# Mutating a nanobody against a DUF3291 domain-containing protein

The target was a DUF3291 domain-containing protein from Acidimicrobiales, possibly one domain of a longer chain. The site centered on a helix, together with neighboring strands and loops.

Target sequence: MAHLAEFNIARLHHPLDAEQNAEFVAALEPINAIAEATPGFVWRLTAESGASASYVDVAEIDDPNVIVNFSIWEDLESFRHFLTKSGHGAYLRRRRDWFETPTEANVVCWWIDEGDHPTVAEALARLCTLRVSGPTEQGWPLTHPFVPRPPMNRDPAPRLLPEL

Starting nanobody (VHH): QVQLVESGGGSVQPGESLRLSCQASGRSFSQLTVAWYRQAPGKQRELVARIEDDGTTDYGDSAWGRFTISRDNTRNTVYLQMTSLNVEDTAVYYCNGLSLEVRNIQDFRAYWGRGTQVTVSS

Backbone model:
């Protein structure tokens, strides 16, 4: 069965440890606890200590004020349930206190095979495709969801790494 | 900076095959995610295939089962092998390189080739 991958990025006005972000930072652990306790939660990106992904130094991103969130859910309904439990609407009202307004898509979703492990590099490539092509099965916004396809071989060649 | 040059386009008949090449110059080829997109007149540019630096591949719906993407890091080249071509495959094919060494992820540094025309007609 396919799982939902959800990736989002945003850029802070100020460094994460700035006083202007104190309320945002204080919410990180409670919100992550809500996610992990929500039925259908599968996985989220964390720092080495197990802390919020907001503290992860993402090697693929050369901007210290960029924050990523990355999670996997059993289905879209489970993720929407999390958004309701965590008070997502309240965060939307306050988001500009902490984050710049994005000029392009900054949220991307796709269906991932059960047991696959996503990377930030893959998520960024899918966000790029969403920005270039609009919503497709490769990546879509929450406002235009795609349904998962029946299981099938989506790779026409054997999964072997190229020789270096 | 990275330059991408496509080659291998041309005119073919339905059912035939073509191999496109995308050669990169500049530093960091081994760190790029490389993709082929295509654009038919009046349509949006759509993903055909993508290959990550570690060789992981993914395919757009139009390419699934018929096209194969591969990379040769010793030649700084990505290939798109296209088989069972049909009229709907007529488009300009663009090589795309995504460098994740950008300063601001909200404004990705994506490198594009000039494109190569593929025409499938009877």
């Amino acid at each position: 069965m396919a799982h939902l991958a959800e990736f989002n990025i945003a850029r802070l006005h100020h460094p994460l440890d700035a006083e202007q972000n104190a309320e945002f930072v204080a919410a990180l652990e409670p919100i992550n606890a809500i996610a992990e306790a929500t039925p259908g939660f599968v996985w989220r990106l964390t720092a080495e200590s197990g802390a919020s992904a907001s503290y992860v130094d993402v090697a693929e991103i050369d901007d210290p004020n960029v924050i990523v969130n990355f999670s996997i859910w059993e289905d879209l309904e489970s993720f929407r349930h999390f958004l309701t439990k965590s008070g997502h609407g309240a965060y939307l009202r306050r988001r500009r206190d902490w984050f710049e307004t994005p000029t392009e898509a900054n949220v991307v979703c796709w269906w991932i095979d059960e047991g696959d492990h996503p990377t930030v590099a893959e998520a960024l490539a899918r966000l790029c495709t969403l920005r270039v092509s609009g919503p497709t099965e490769q990546g879509w916004p929450l406002t235009h969801p795609f349904v998962p396809r029946p299981p099938m071989n989506r790779d026409p060649a054997p999964r072997l790494l190229p020789e270096l | 900076q990275v330059q991408l040059v496509e080659s291998g386009g041309g005119s073919v008949q339905p059912g035939e095959s073509l191999r496109l090449s995308c050669q990169a110059s500049g530093r960091s080829f081994s760190q790029l995610t490389v993709a082929w997109y295509r654009q038919a007149p009046g349509k949006q540019r759509e993903l055909v295939a993508r290959i990550e630096d570690d060789g992981t591949t993914d395919y757009g719906d139009s390419a699934w089962g018929r096209f194969t993407i591969s990379r040769d890091n010793t030649r700084n080249t990505v290939y798109l092998q296209m088989t069972s071509l049909n009229v709907e495959d007529t488009a300009v094919y663009y090589c795309n390189g995504l460098s994740l060494e950008v300063r601001n992820i909200q404004d990705f540094r994506a490198y594009w080739g000039r494109g190569t025309q593929v025409t499938v007609s009877s």

Numbering is sequential along each chain and follows no antibody scheme. All structures and binding effects here were computed and would need confirming by experiment.

At the start, the nanobody's CDR3 lay against target Ala121, Leu124, Leu127 and Cys128. Its CDR2 made polar contacts with target Arg126, Thr129 and Gln138, and its framework covered target Val132. Each variant was compared with the working design, the best up to that point.

## Q106L + D107K

This CDR3 variant was predicted to bind more tightly and became the working design. Leu106 kept the backbone hydrogen bond that Gln106 had made to target Arg131 and added packing on the target strand at Ile9, Ala10 and Arg11. Asp107 had no steady contact, whereas Lys107 brushed target Thr103, Glu104 and Arg131. Extra nonpolar burial and a positive charge near Glu104 could both have helped.

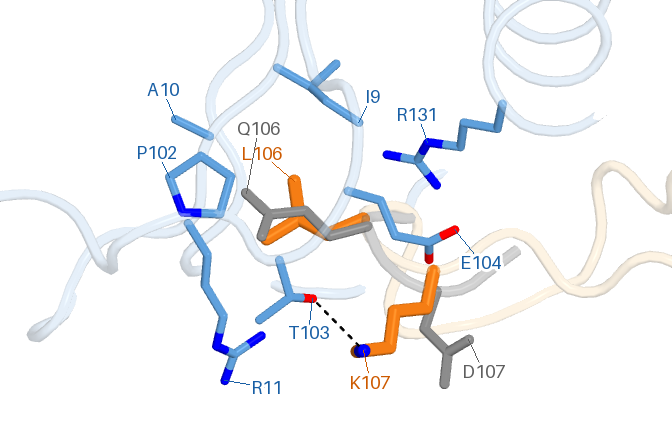
Q106L + D107K with target Ile9, Arg11, Glu104 and Arg131; close-ups show old side chains in gray, new ones in orange and target residues in blue. The close-ups each come from a single predicted structure, whose polar contacts are dashed; some don't hold up in repeat predictions, and the text doesn't count them.

## N96M + L100A

The predicted effect was strongly negative, leaving no reliable pose. In CDR3, Asn96 had made no lasting contact, but Leu100 had rested on target Glu60, Ala121 and Leu124. Alanine was probably too short to fill that space, though Met96 may also have contributed.

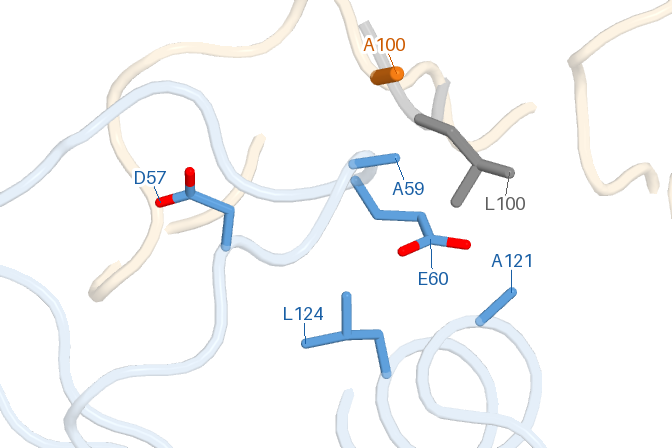
L100A with target Glu60, Ala121 and Leu124.

## T56K

T56K was predicted to strengthen binding and was carried forward. Thr56 in CDR2 had not engaged the target, while the longer, positive lysine reached target Glu122. The resulting salt bridge was the likely source of the gain.

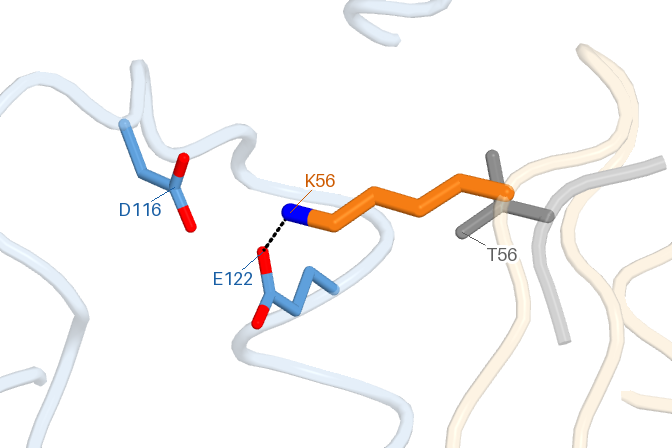
T56K with target Asp116 and Glu122.

## K56E + R103G

This pair came out far behind in the prediction, and its placement was uncertain. K56E put a negative charge where lysine had paired with target Glu122. R103G removed a CDR3 arginine that had grazed target Asp62 and Asp63. Both took positive charge away from acidic surface, a plausible shared cause.

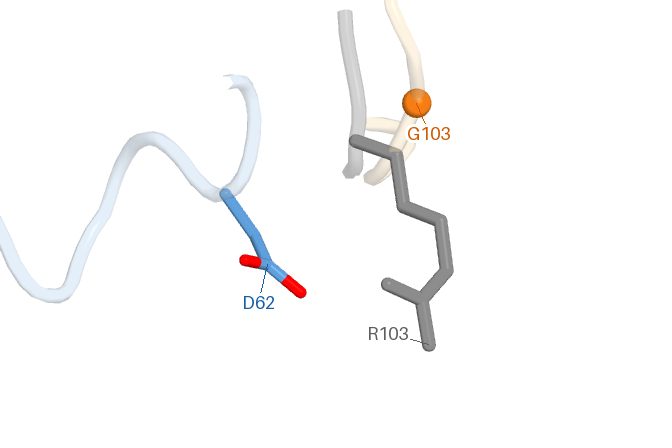
R103G beside target Asp62.

## D53T + Y59H + L98F

These mutations were predicted to destabilize the complex severely. In CDR2, position 53 stayed out of contact and position 59 still only skimmed target Gln138. In CDR3, Leu98 had packed on target Leu124 and Ala125, but Phe98 merely grazed Leu124. Binder Arg45 also lost its packing on target Val132, and binder Ile105 on target Ile61. The ring may have fitted poorly against the helix, although it was not tested alone.

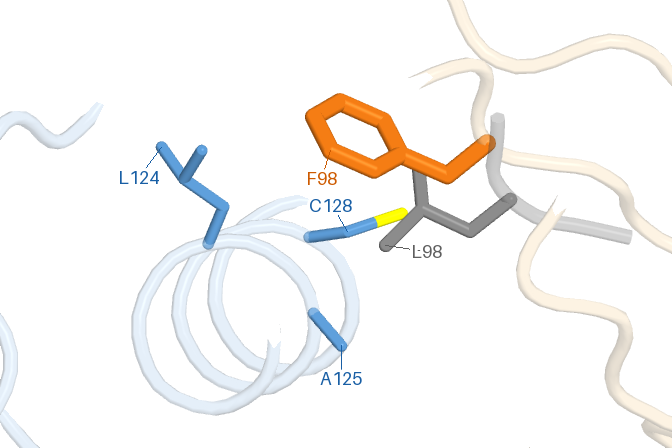
L98F with target Leu124, Ala125 and Cys128.

## Y59D + L100I

The variant was predicted to bind more weakly. Asp59 gained a backbone hydrogen bond to target Gln138, and Ile100 touched target Ala121 and Leu124 as leucine had. However, the pose shifted: binder Leu98 picked up target Cys128, while binder Ile105 left target Ile9. Either isoleucine's different branching or the new charge might have unsettled the fit.

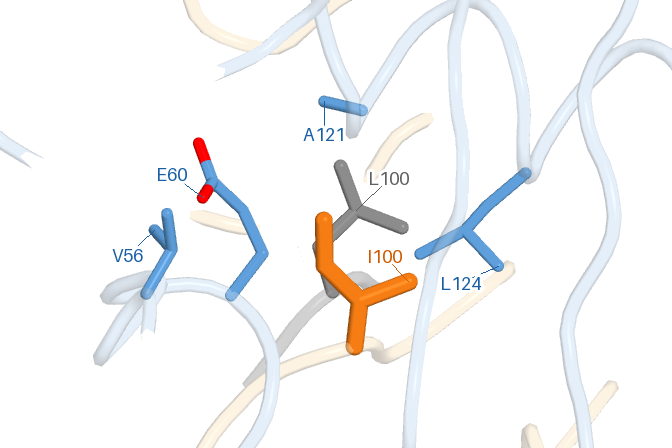
L100I with target Glu60, Ala121 and Leu124.

## D53V + D58N

Predicted binding was essentially unchanged, and the working design stayed. Position 53 again made no steady contact. Asp58 in CDR2 had formed a salt bridge with target Arg126 and a hydrogen bond to target Gln138; Asn58 offered only a hydrogen bond to Arg126. A neutral polar group therefore seemed adequate here.

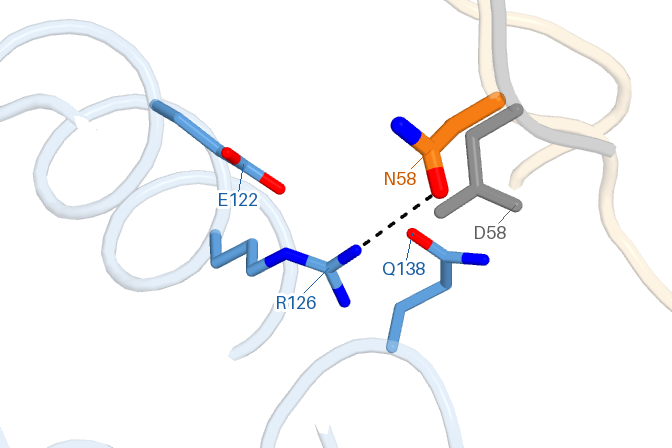
D58N with target Glu122, Arg126 and Gln138.

## A110Q

The predicted effect was neutral, so the mutation was not adopted. Unlike alanine, Gln110 in CDR3 reached target Cys128, which binder Leu98 now touched too. Binder Glu52 also no longer sat close to the like-charged target Glu122. These favorable-looking changes brought no clear gain.

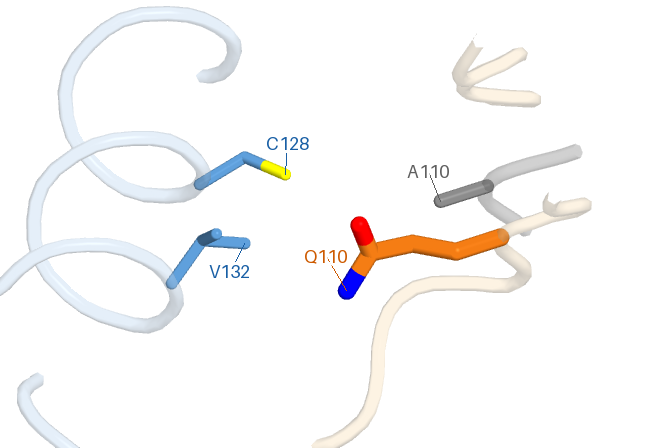
A110Q with target Cys128 and Val132.

## D53G + R103Y + F108Y

The prediction put this variant far behind, with no dependable binding arrangement. Binder Asp53 had been out of contact and Arg103 only lightly engaged, but Phe108 in CDR3 had packed among target Leu124, Leu127, Cys128 and Arg131. A hydroxyl might have suited that largely nonpolar patch poorly. Lost charge at 103 or added flexibility at 53 could also have mattered.

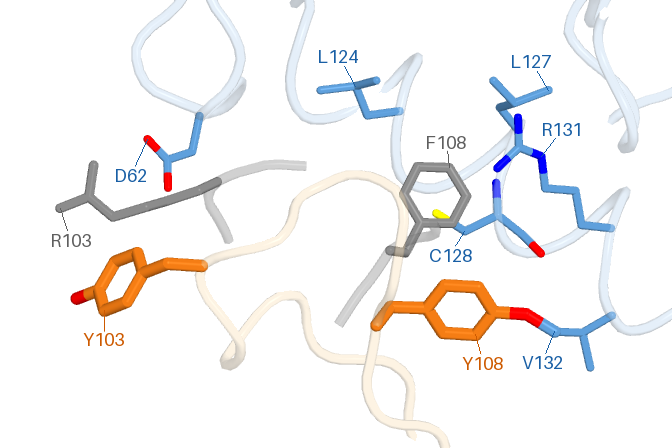
F108Y + R103Y with target Asp62, Leu124, Leu127, Cys128 and Arg131.

## R50L + D58G + L100Y

Together these were predicted to weaken binding sharply, and no trustworthy pose emerged. Arg50 in CDR2 had packed on target Ala125 and hydrogen-bonded to target Thr129 and Gln138, while binder Asp58 had held target Arg126 and Gln138. Leucine and glycine side chains cannot supply those bonds. Tyrosine also added bulk at position 100, so the loss could not be assigned to one mutation.

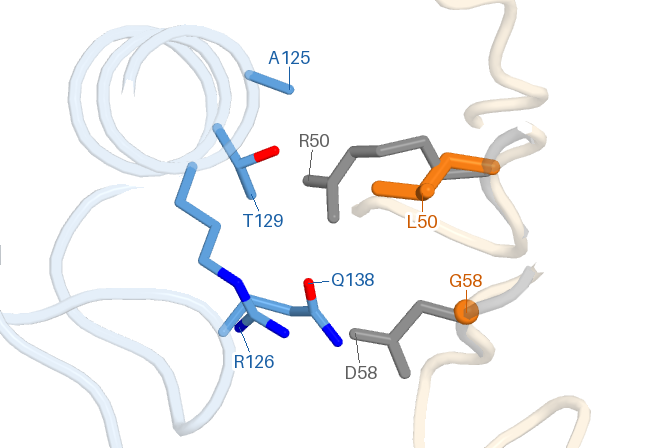
R50L + D58G with target Ala125, Arg126, Thr129 and Gln138, the variant laid onto the earlier design's pose.

## V34M + A110Q

This combination came out ahead in the prediction and became the working design. Gln110 and Leu98 again packed on target Cys128. Framework Asp61 gained packing and a backbone hydrogen bond with target Glu137, while binder Leu106 lost target Ala10. Position 34 in CDR1 had no steady contact before or after. Since A110Q alone had been neutral, Met34 appeared to matter, perhaps by adjusting the nanobody's internal packing, either independently or together with Gln110.

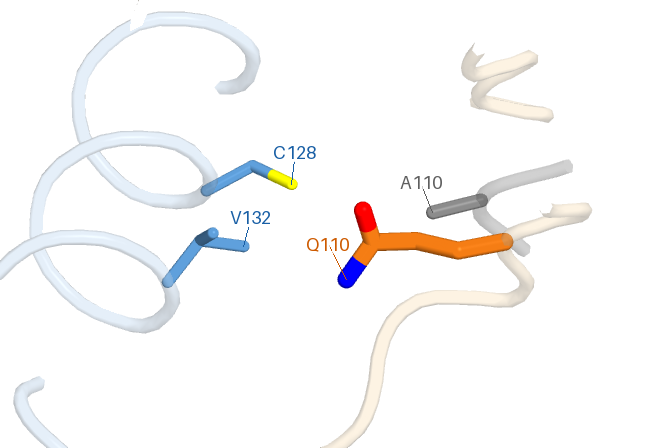
A110Q with target Cys128 and Val132.

## L100E

L100E had a large negative predicted effect. Binder Leu100 had packed on target Glu60, Ala121 and Leu124, whereas glutamate kept only Ala121. A carboxylate was probably a poor match for nonpolar surface bordered by another glutamate.

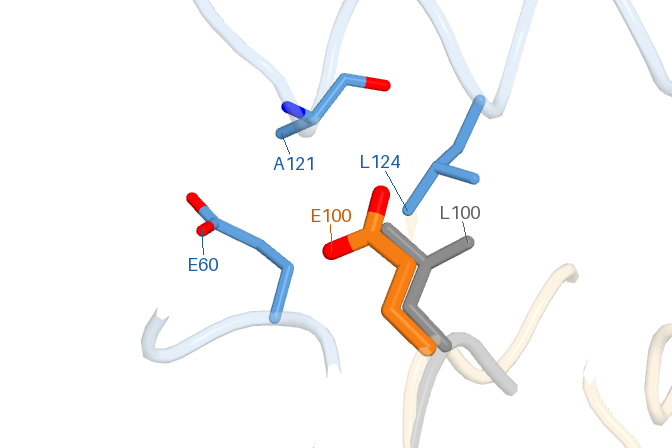
L100E with target Glu60, Ala121 and Leu124.

## V102A

Shortening this CDR3 residue was predicted to destabilize the complex. Val102 had shared a backbone-to-backbone hydrogen bond with target Asp62, which Ala102 only brushed. Alanine has the same backbone groups, so valine's branched side chain may have helped hold the loop in position.

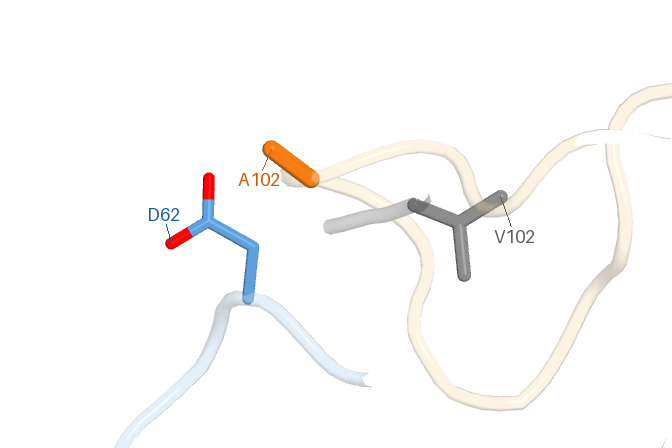
V102A beside target Asp62.

## N104Q + F108Y

This CDR3 variant was predicted to bind much more weakly. Position 104 traded faint contact with target Arg11 and Asp63 for faint contact with Asp62. Tyr108 hydrogen-bonded to target Arg131 but lost phenylalanine's packing on it and on Leu127. Binder Asp61 stopped packing on target Glu137, and binder Ile105 on target Ile9. The new bond apparently did not repay the lost packing, though F108Y was never isolated.

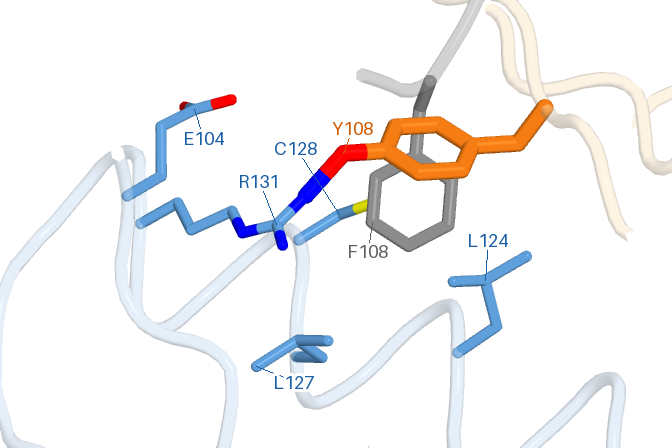
F108Y with target Leu124, Leu127, Cys128 and Arg131.

## L100F

Phenylalanine came out behind in the prediction. It touched target Glu60, Ala121 and Leu124 just as leucine had. Elsewhere, binder Asp61 lost its backbone hydrogen bond to target Glu137, and binder Phe108 its packing on target Arg131. Accommodating the larger ring may have disturbed the wider interface.

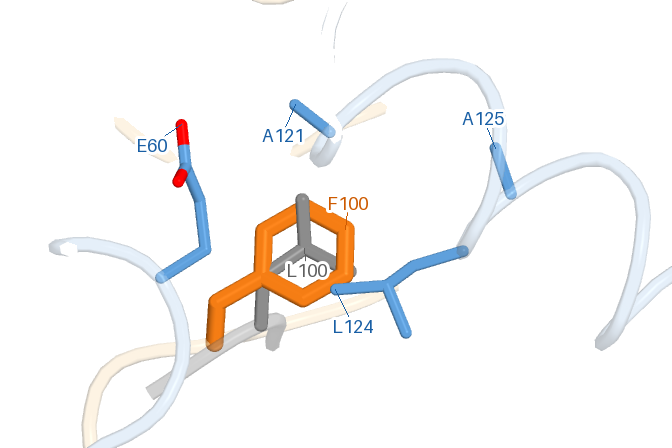
L100F with target Glu60, Ala121, Leu124 and Ala125.

## Y59R + V102W + Q110E

The predicted effect was markedly negative. Binder Arg59 preserved the backbone hydrogen bond that Tyr59 by then made to target Gln138, and Glu110 still packed on target Cys128. Trp102 lost the backbone bond to target Asp62, and binder Asp61 lost its own to target Glu137. As with alanine, replacing Val102 may have displaced the loop, but the two new charges were also possible causes.

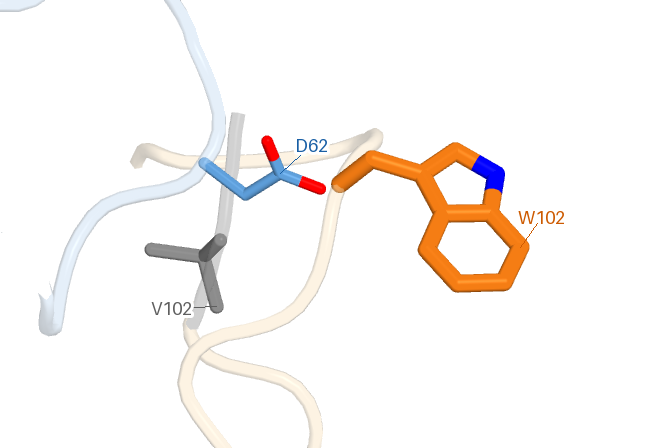
V102W beside target Asp62, with the old binder laid onto the new pose.

## T33V + E52D + I105G

These mutations were predicted to stabilize the complex and were kept. Position 33 in CDR1 remained out of contact, and Asp52 in CDR2 gave up glutamate's light touch on target Glu122. Gly105 in CDR3 lost isoleucine's packing on target Ile9, Ile61 and Val66. Its neighbors stepped in, with Val102 packing on target Ile61 and Leu106 on target Ala10 and Val66. Glycine may have let the loop settle better, and Asp52 may have eased repulsion, but neither was tested separately.

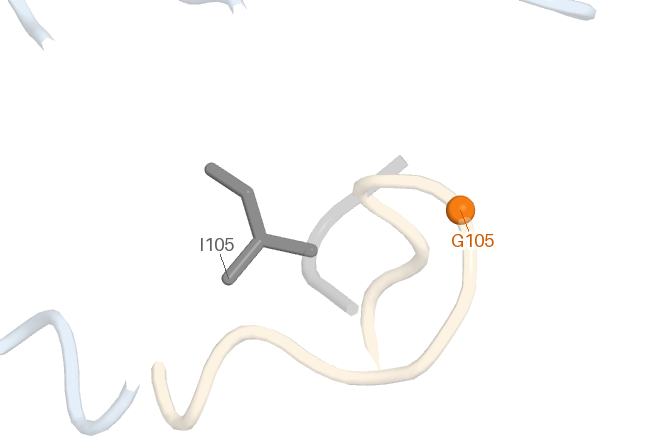
I105G, with the old binder laid onto the new pose and no target residue close enough to draw.

## The final design

The best design carried T33V + V34M + E52D + T56K + I105G + Q106L + D107K + A110Q. It was predicted to bind far more tightly than the starting nanobody, with a confidently modeled interface.

Final sequence: QVQLVESGGGSVQPGESLRLSCQASGRSFSQLVMAWYRQAPGKQRELVARIDDDGKTDYGDSAWGRFTISRDNTRNTVYLQMTSLNVEDTAVYYCNGLSLEVRNGLKFRQYWGRGTQVTVSS

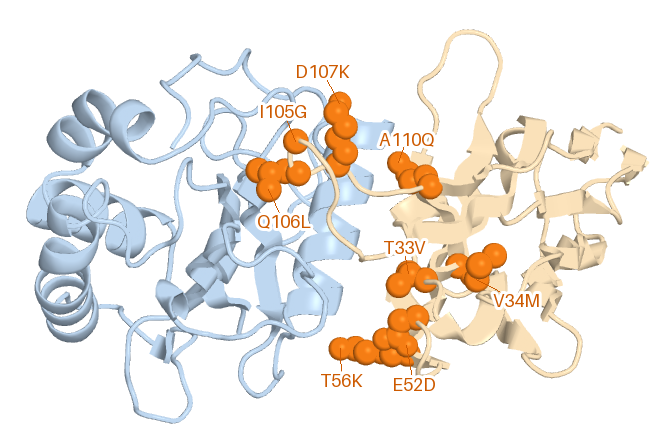
The final complex, with the target pale blue, the binder pale orange and side chains that differ from the start as orange spheres.

## What this target wants from a binder

The predictions favored well-fitted nonpolar side chains in CDR3. Binder Leu98, Leu100 and Phe108 covered the target helix from Ala121 to Arg131, while binder Val102 and Leu106 covered the patch around target Ile9. With that patch covered, position 105 needed no side chain.

Polar partners were favored around this core: binder Lys56 for target Glu122, Arg50 for target Thr129 and Gln138, and aspartate or asparagine at 58 for target Arg126. In the final model, binder Lys107 also paired with target Glu104, and binder Asp61 with target Arg149. Framework Tyr37, Arg45 and Trp112 enclosed target Val132, though they were never varied. Methionine at 34 was favored alongside Gln110 despite making no steady contact.

The clearest things to avoid, by prediction, were an acid or an aromatic ring at 100 and a shorter side chain at 102. Variants with Phe98, Trp102, Tyr108, Glu56 or no arginine at 50 or 103 also fared poorly, but each carried other mutations, so those warnings were less certain.